Researcher: The target is a cupin from Flavobacteriaceae, possibly one domain of a larger protein.

Its sequence is: MSQNSSNQLFFLADEMQWEIASTGVLRQLTGFDDRVMMVNVRFKEGAIGPMHKHTHTQLTYVAEGKFEVTIESDTCVLKKGDSFQVPSNSLHGVLCIEEGILIDVFSPMRADFIK

The starting minibinder is: NPMTKEELQTFEFYKRAMAFAVKKGASEKEYAEILAQIKKIGRKFLTKEEYEKLIKEINEILAMA

What site does the binder cover?

Modeller: A face of strands and loops, where target Ile48, Met51, Gly93, Val94 and Leu95 form a largely nonpolar patch. The structures and binding effects here are all computed, with no laboratory measurement behind them.

The binder's first helix sets Phe13 on that patch, with Thr10 against target Met51, Tyr14 against target Ile48, and Phe20 reaching target Leu95 and Ile97. Binder Glu6 and Arg16 form salt bridges with target Lys53 and Glu68, respectively.

Researcher: Each variant builds on the incumbent, the best design so far. What does Thr10Val do?

Modeller: Predicted binding stays about the same, so the edit is left out. Valine swaps a hydroxyl for a methyl, keeps the contact with target Met51 and adds target Leu91, without evident benefit.

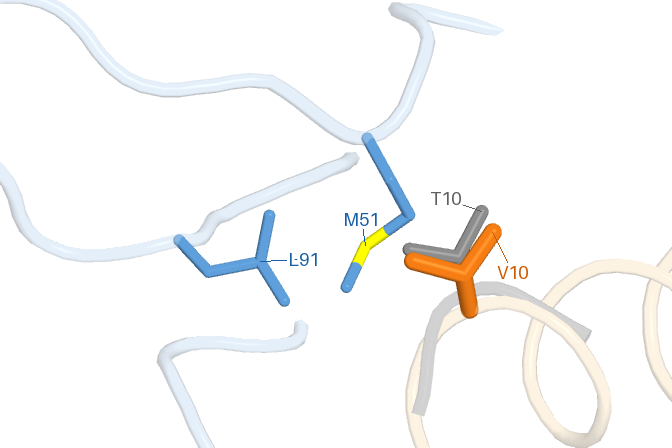
Binder Thr10Val beside target Met51 and Leu91, with the old side chain gray, the new one orange and target residues blue. These views use one predicted model apiece and draw its polar contacts as dashes; only those that persist from model to model count as bonds in the text.

Researcher: And Phe13Gln?

Modeller: It is predicted to impair binding severely. The phenyl ring covers target Ile48, Met51, Gly93 and Val94, whereas the glutamine variant cannot be placed reliably. A polar amide probably suits this patch poorly.

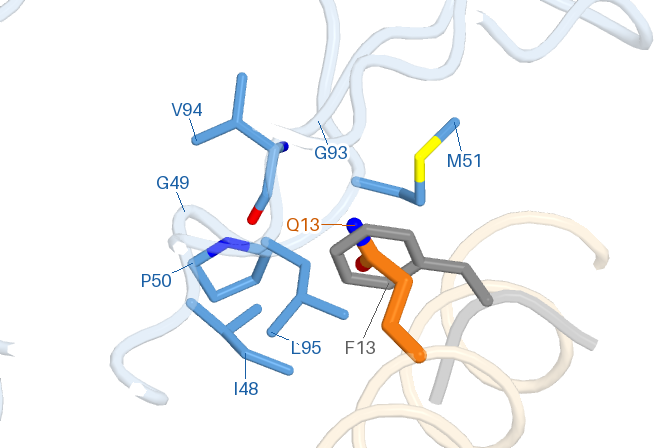
Binder Phe13Gln with target Ile48, Met51, Gly93 and Val94.

Researcher: What about Ile34Leu+Glu57Ser?

Modeller: The pair makes little difference to predicted binding, and the start remains the incumbent. In the binder's second helix, Ile34 rests against target Ile48, which leucine only grazes here. Binder position 57, in the third helix, has no lasting target contact either way.

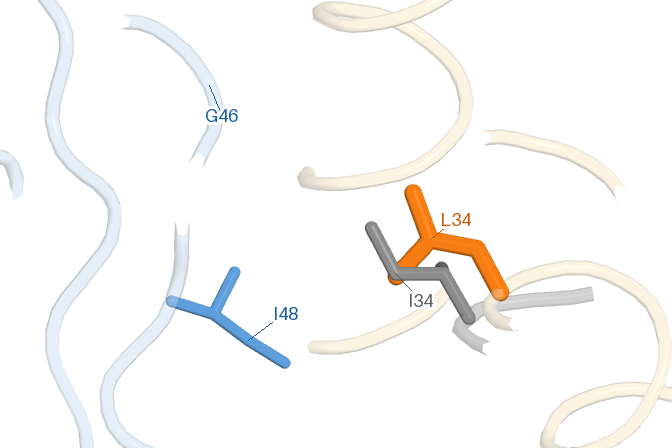
Binder Ile34Leu near target Gly46 and Ile48.

Researcher: How does Lys24Arg fare?

Modeller: It is predicted to improve binding, and this variant becomes the incumbent. The first-helix lysine hardly reaches target Glu45, while arginine lies against it, plausibly because its longer, broader cationic side chain suits that acidic residue. Binder Arg16 also gains a hydrogen bond to target Thr75, and binder Ala17 meets target Leu95.

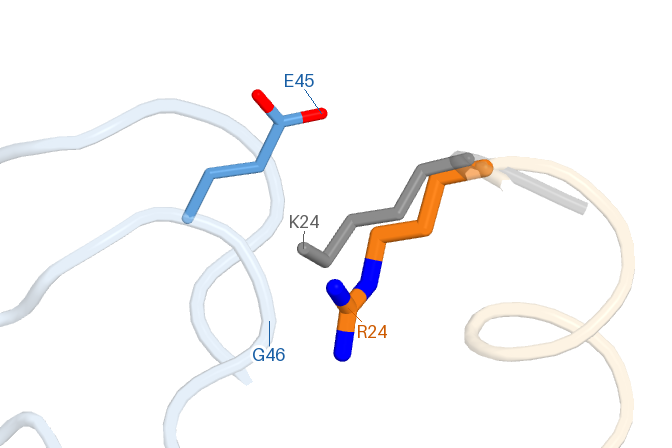
Binder Lys24Arg with target Glu45 and Gly46.

Researcher: What happens with Thr10Val+Glu50His?

Modeller: Together they are predicted to improve binding greatly, and both are carried forward. Binder Val10 only brushes target Met51 and Leu91, and third-helix position 50 has no steady contact before or after. Elsewhere, binder Tyr14 now leans on target Met51 and hydrogen-bonds to its backbone, while binder Ala17 shifts from target Leu95 to Ile48. That rearrangement may explain the gain, but neither edit can take the credit: Thr10Val alone is neutral in the starting design, and Glu50His is not isolated.

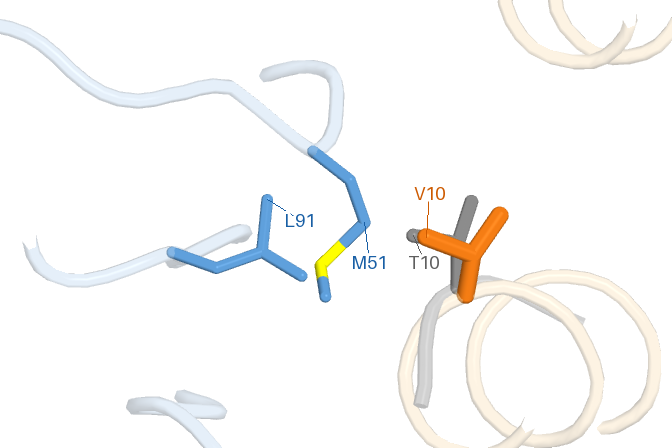
Binder Thr10Val with target Met51 and Leu91.

Researcher: And Phe20Met, in the first helix?

Modeller: Binding is predicted to hold level, so phenylalanine stays. Methionine keeps target Leu95 and Ile97 but loses Gly46, while binder Phe13 gains target Thr70 and Leu95. A flexible hydrophobic chain seems adequate here.

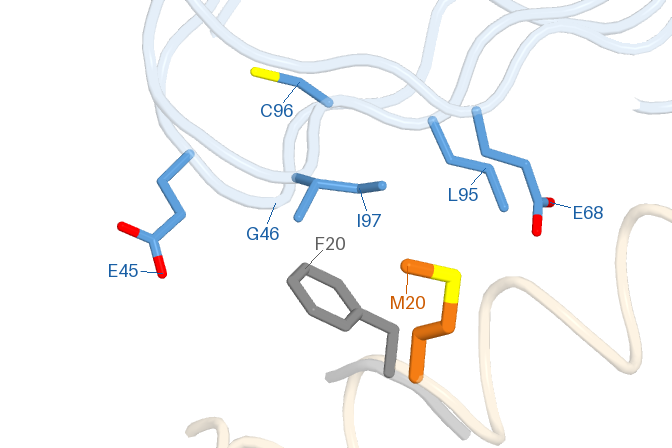
Binder Phe20Met near target Gly46, Leu95 and Ile97.

Researcher: What does Phe13Val do?

Modeller: That edit is predicted to impair binding. Valine touches target Met51 and Thr70 but gives up Ile48, Gly93 and Val94. Though nonpolar, it is probably too small to span the patch.

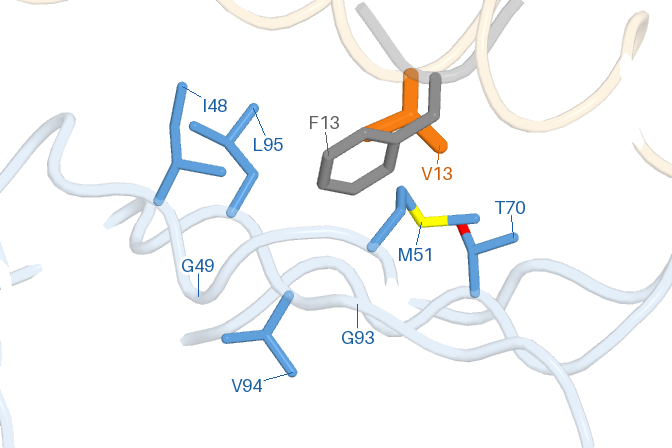
Binder Phe13Val with target Ile48, Met51, Thr70 and Val94.

Researcher: How about Tyr14Leu?

Modeller: Leucine is predicted to impair binding. It holds no steady target contact, so tyrosine's packing and backbone hydrogen bond with target Met51 disappear. Binder Gln9 and Arg16 also lose hydrogen bonds to target Ser73 and Thr75, so the cost may be spread across the interface.

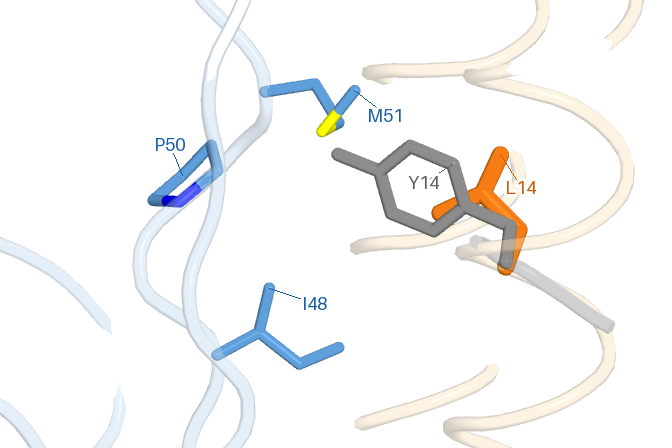
Binder Tyr14Leu beside target Ile48, Pro50 and Met51.

Researcher: And Phe13Met?

Modeller: The prediction is impaired binding. Methionine retains target Ile48 and Met51 but misses Gly93 and Val94. Glycine has no side chain, leaving a surface that a flat ring may cover better than a slender chain.

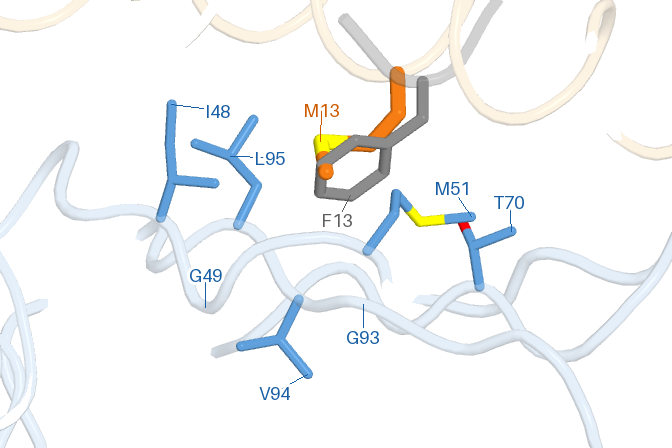
Binder Phe13Met with target Ile48, Met51, Gly93 and Val94.

Researcher: What comes of Tyr14Phe?

Modeller: Predicted binding is essentially unchanged, and tyrosine stays. Without the hydroxyl, the hydrogen bond to the backbone of target Met51 goes, and the ring settles against target Ile48 instead. That bond appears dispensable when the ring finds other packing.

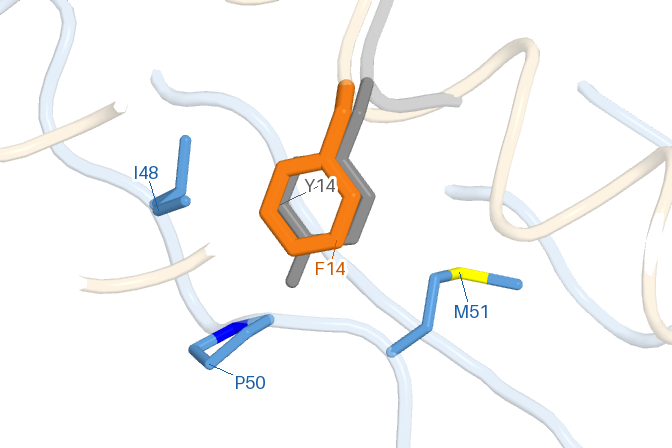
Binder Tyr14Phe near target Ile48, Pro50 and Met51.

Researcher: What about Gln9Leu+Val22Met?

Modeller: This first-helix pair is predicted to impair binding. Leucine stays against target Glu72 and Leu91 and touches Ser73, but cannot make glutamine's hydrogen bond to that serine. Binder position 22 makes no regular contact in either form. The missing bond could matter, though the two edits are not separated.

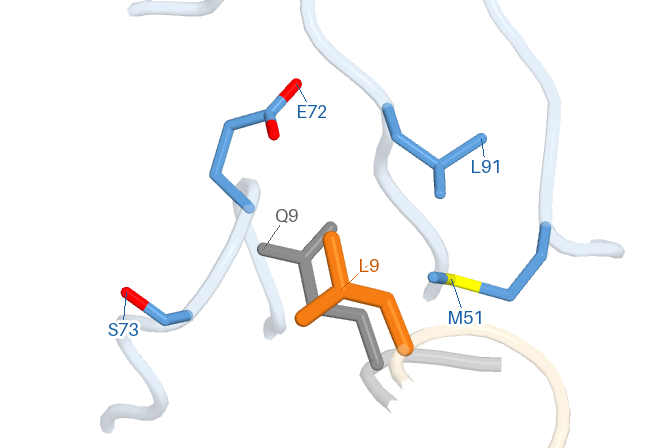
Binder Gln9Leu with target Glu72, Ser73 and Leu91.

Researcher: And Gln9Asp+Tyr14Leu?

Modeller: It is predicted to leave binding about as it is, so neither edit is kept. Aspartate touches target Glu72 and Ser73, losing the hydrogen bond and bringing like charges together. Binder Leu14 again lacks a stable contact, and binder Ile34 and Gln37 let go of target Ile48. Since Tyr14Leu alone is unfavorable, these contacts do not explain the even result.

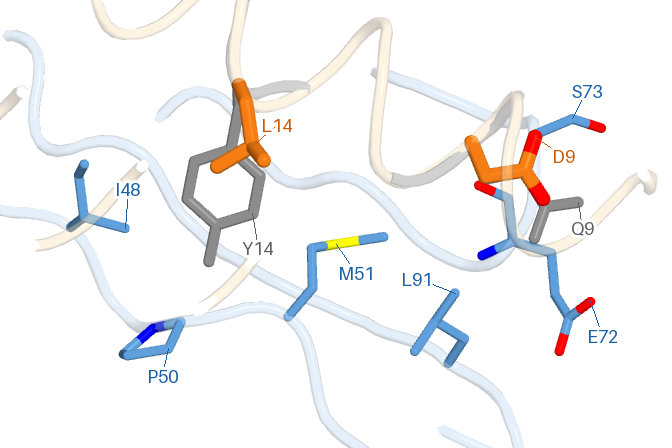
Binder Gln9Asp+Tyr14Leu with target Ile48, Met51, Glu72 and Ser73.

Researcher: How does Tyr14Trp compare?

Modeller: No clear change in binding is predicted, and the incumbent stands. Tryptophan trades the contacts with target Met51 for Ile48 and Pro50, suggesting that this position accepts different aromatic rings.

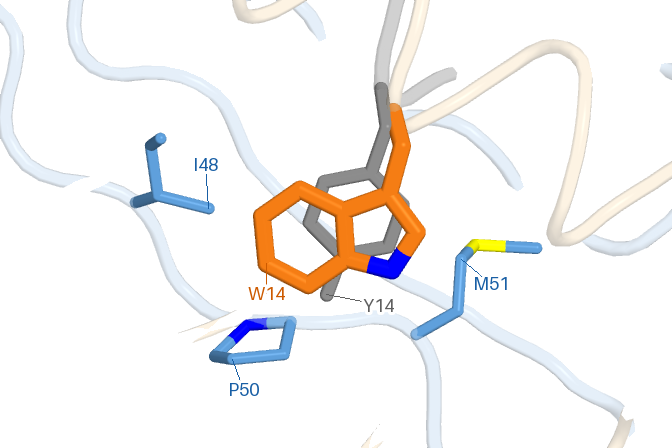
Binder Tyr14Trp beside target Ile48, Pro50 and Met51.

Researcher: What does Phe13Ile do?

Modeller: It is predicted to impair binding sharply. Isoleucine keeps target Met51, Gly93 and Val94 but loses Ile48, and binder Tyr14 loses both its interactions with target Met51. The branched shape may unsettle neighboring packing, although the contacts do not fully explain why it fares worse than valine.

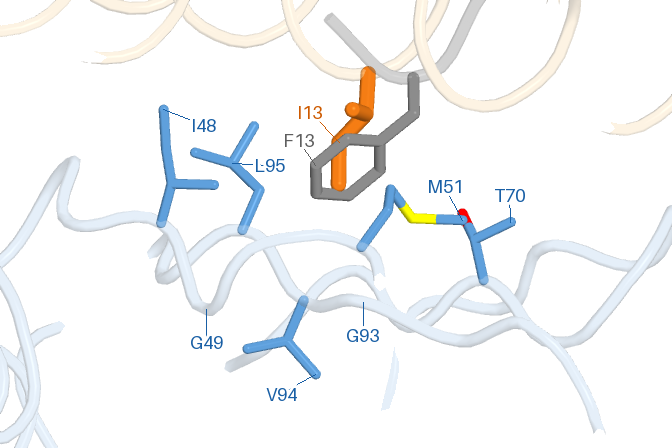
Binder Phe13Ile with target Ile48, Met51, Gly93 and Val94.

Researcher: And Phe13Leu?

Modeller: Leucine too is predicted to impair binding. Of the ring's partners only target Met51 remains, and binder Tyr14 again loses its hold on that residue. Hydrophobicity alone seems unable to replace the ring's shape.

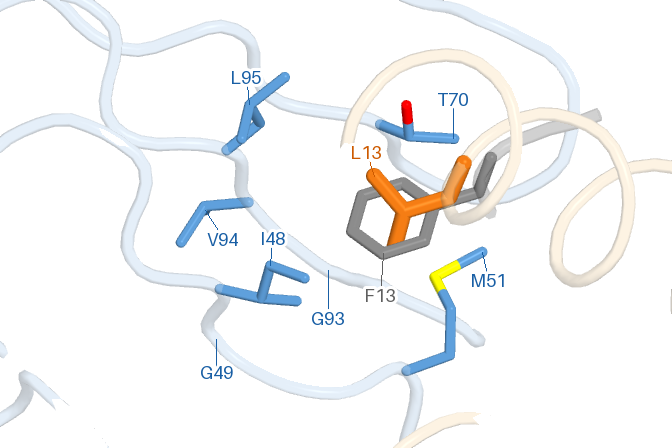
Binder Phe13Leu near target Ile48, Met51, Gly93 and Val94.

Researcher: What happens with Glu6Tyr?

Modeller: The edit is predicted to impair binding. Tyrosine contacts target Leu91 and hydrogen-bonds to target Glu72, but the salt bridge to target Lys53 is gone, as are hydrogen bonds to target Ser73 and Thr75. The new contacts apparently do not repay those losses.

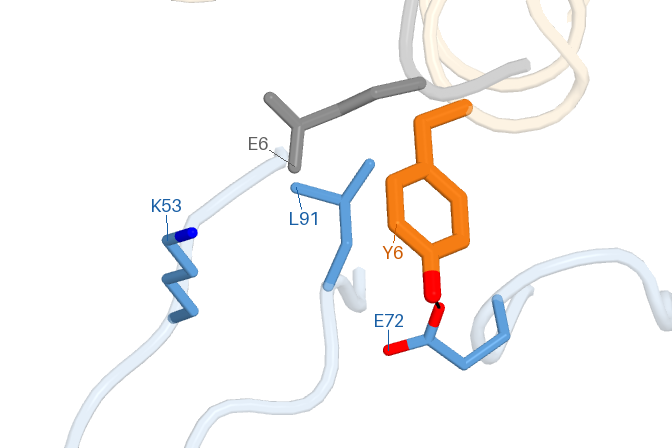
Binder Glu6Tyr with target Lys53, Glu72 and Leu91.

Researcher: How about Glu33Lys, in the second helix?

Modeller: Predicted binding hardly moves, so glutamate stays. Both side chains rest against the uncharged target Thr23, which may be why reversing the charge matters little.

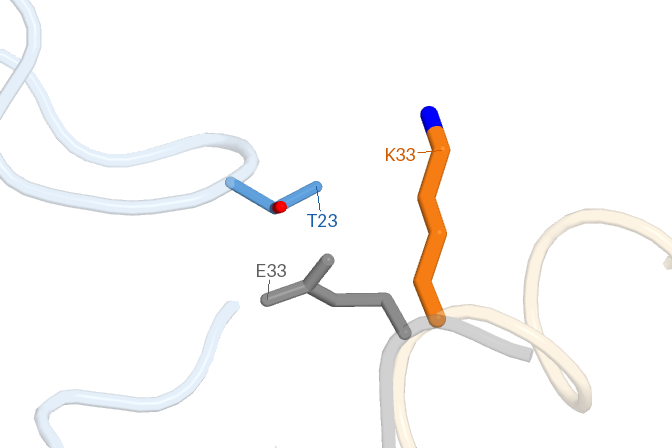
Binder Glu33Lys beside target Thr23.

Researcher: And Gln37Glu, in the same helix?

Modeller: It is neutral for predicted binding and is not kept. Glutamine lies against target Ile48 and Pro50, whereas glutamate only skims target Ser22, Thr23 and Pro50. That packing seems to contribute little.

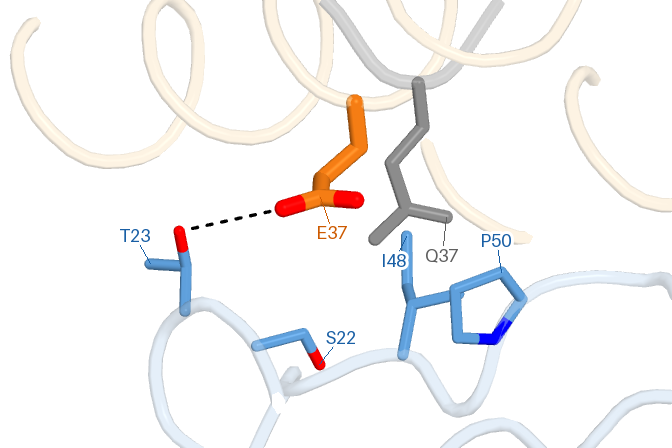
Binder Gln37Glu with target Ser22, Thr23, Ile48 and Pro50.

Researcher: What does Ile34Leu do by itself?

Modeller: It is predicted to improve binding and joins the incumbent. Both isomers contact target Ile48, but with leucine, binder Val10, Tyr14 and Phe45 gain contacts with target Leu91, Ile48 and His52, respectively. Hydrogen bonds to target Ser73 and Thr75 are lost, along with binder Ala17's contact with target Ile48. Better overall packing may outweigh these losses. The same edit is neutral alongside Glu57Ser in the starting design, so its value appears to depend on context.

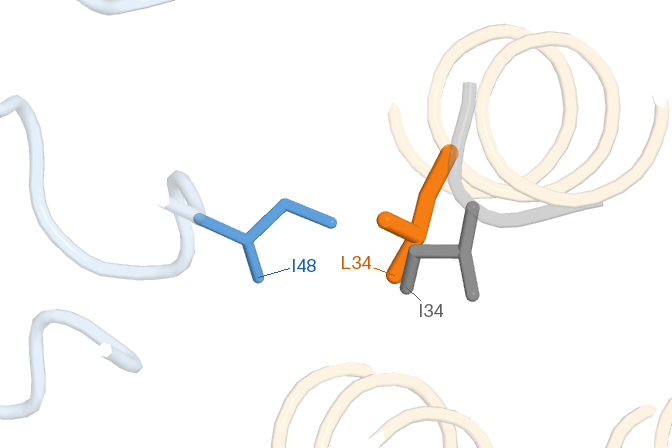
Binder Ile34Leu beside target Ile48.

Researcher: Which design is best overall?

Modeller: The one carrying Thr10Val+Lys24Arg+Ile34Leu+Glu50His, a combination predicted to improve binding greatly over the start, with a confidently modelled interface.

Its sequence is: NPMTKEELQVFEFYKRAMAFAVKRGASEKEYAELLAQIKKIGRKFLTKEHYEKLIKEINEILAMA

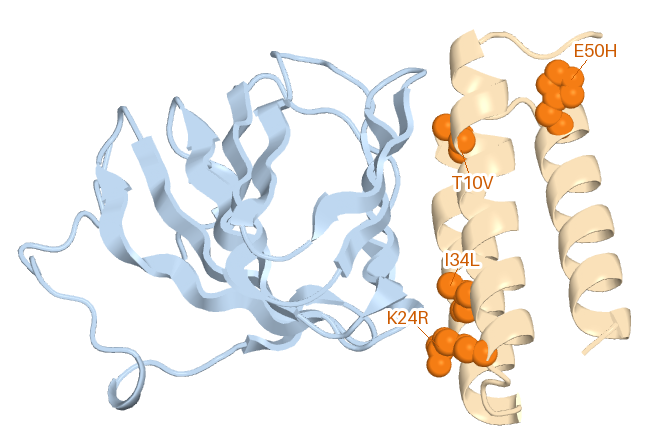
The final complex, with the target pale blue, the binder pale orange and side chains that differ from the start as orange spheres.

Researcher: What does this target want from a binder?

Modeller: Above all, the predictions favor phenylalanine at binder position 13, spanning target Ile48, Met51, Gly93 and Val94. Around it they favor an aromatic ring at binder position 14, phenylalanine or methionine at 20 against target Leu95 and Ile97, and, in this background, leucine at 34 against target Ile48. Binder Val10, beside target Met51 and Leu91, is favored in combination with binder His50.

Complementary charges flank this core: binder Glu6 with target Lys53, binder Arg24 with target Glu45, whose backbone it also hydrogen-bonds, and binder Arg16 with target Glu68, though no variant tests that last pair. Binder positions 33 and 37 tolerate the charge changes tried.

The predictions argue against polar or aliphatic replacements for binder Phe13, Tyr14Leu alone, the Gln9Leu+Val22Met pair, and trading binder Glu6's salt bridge for a tyrosine.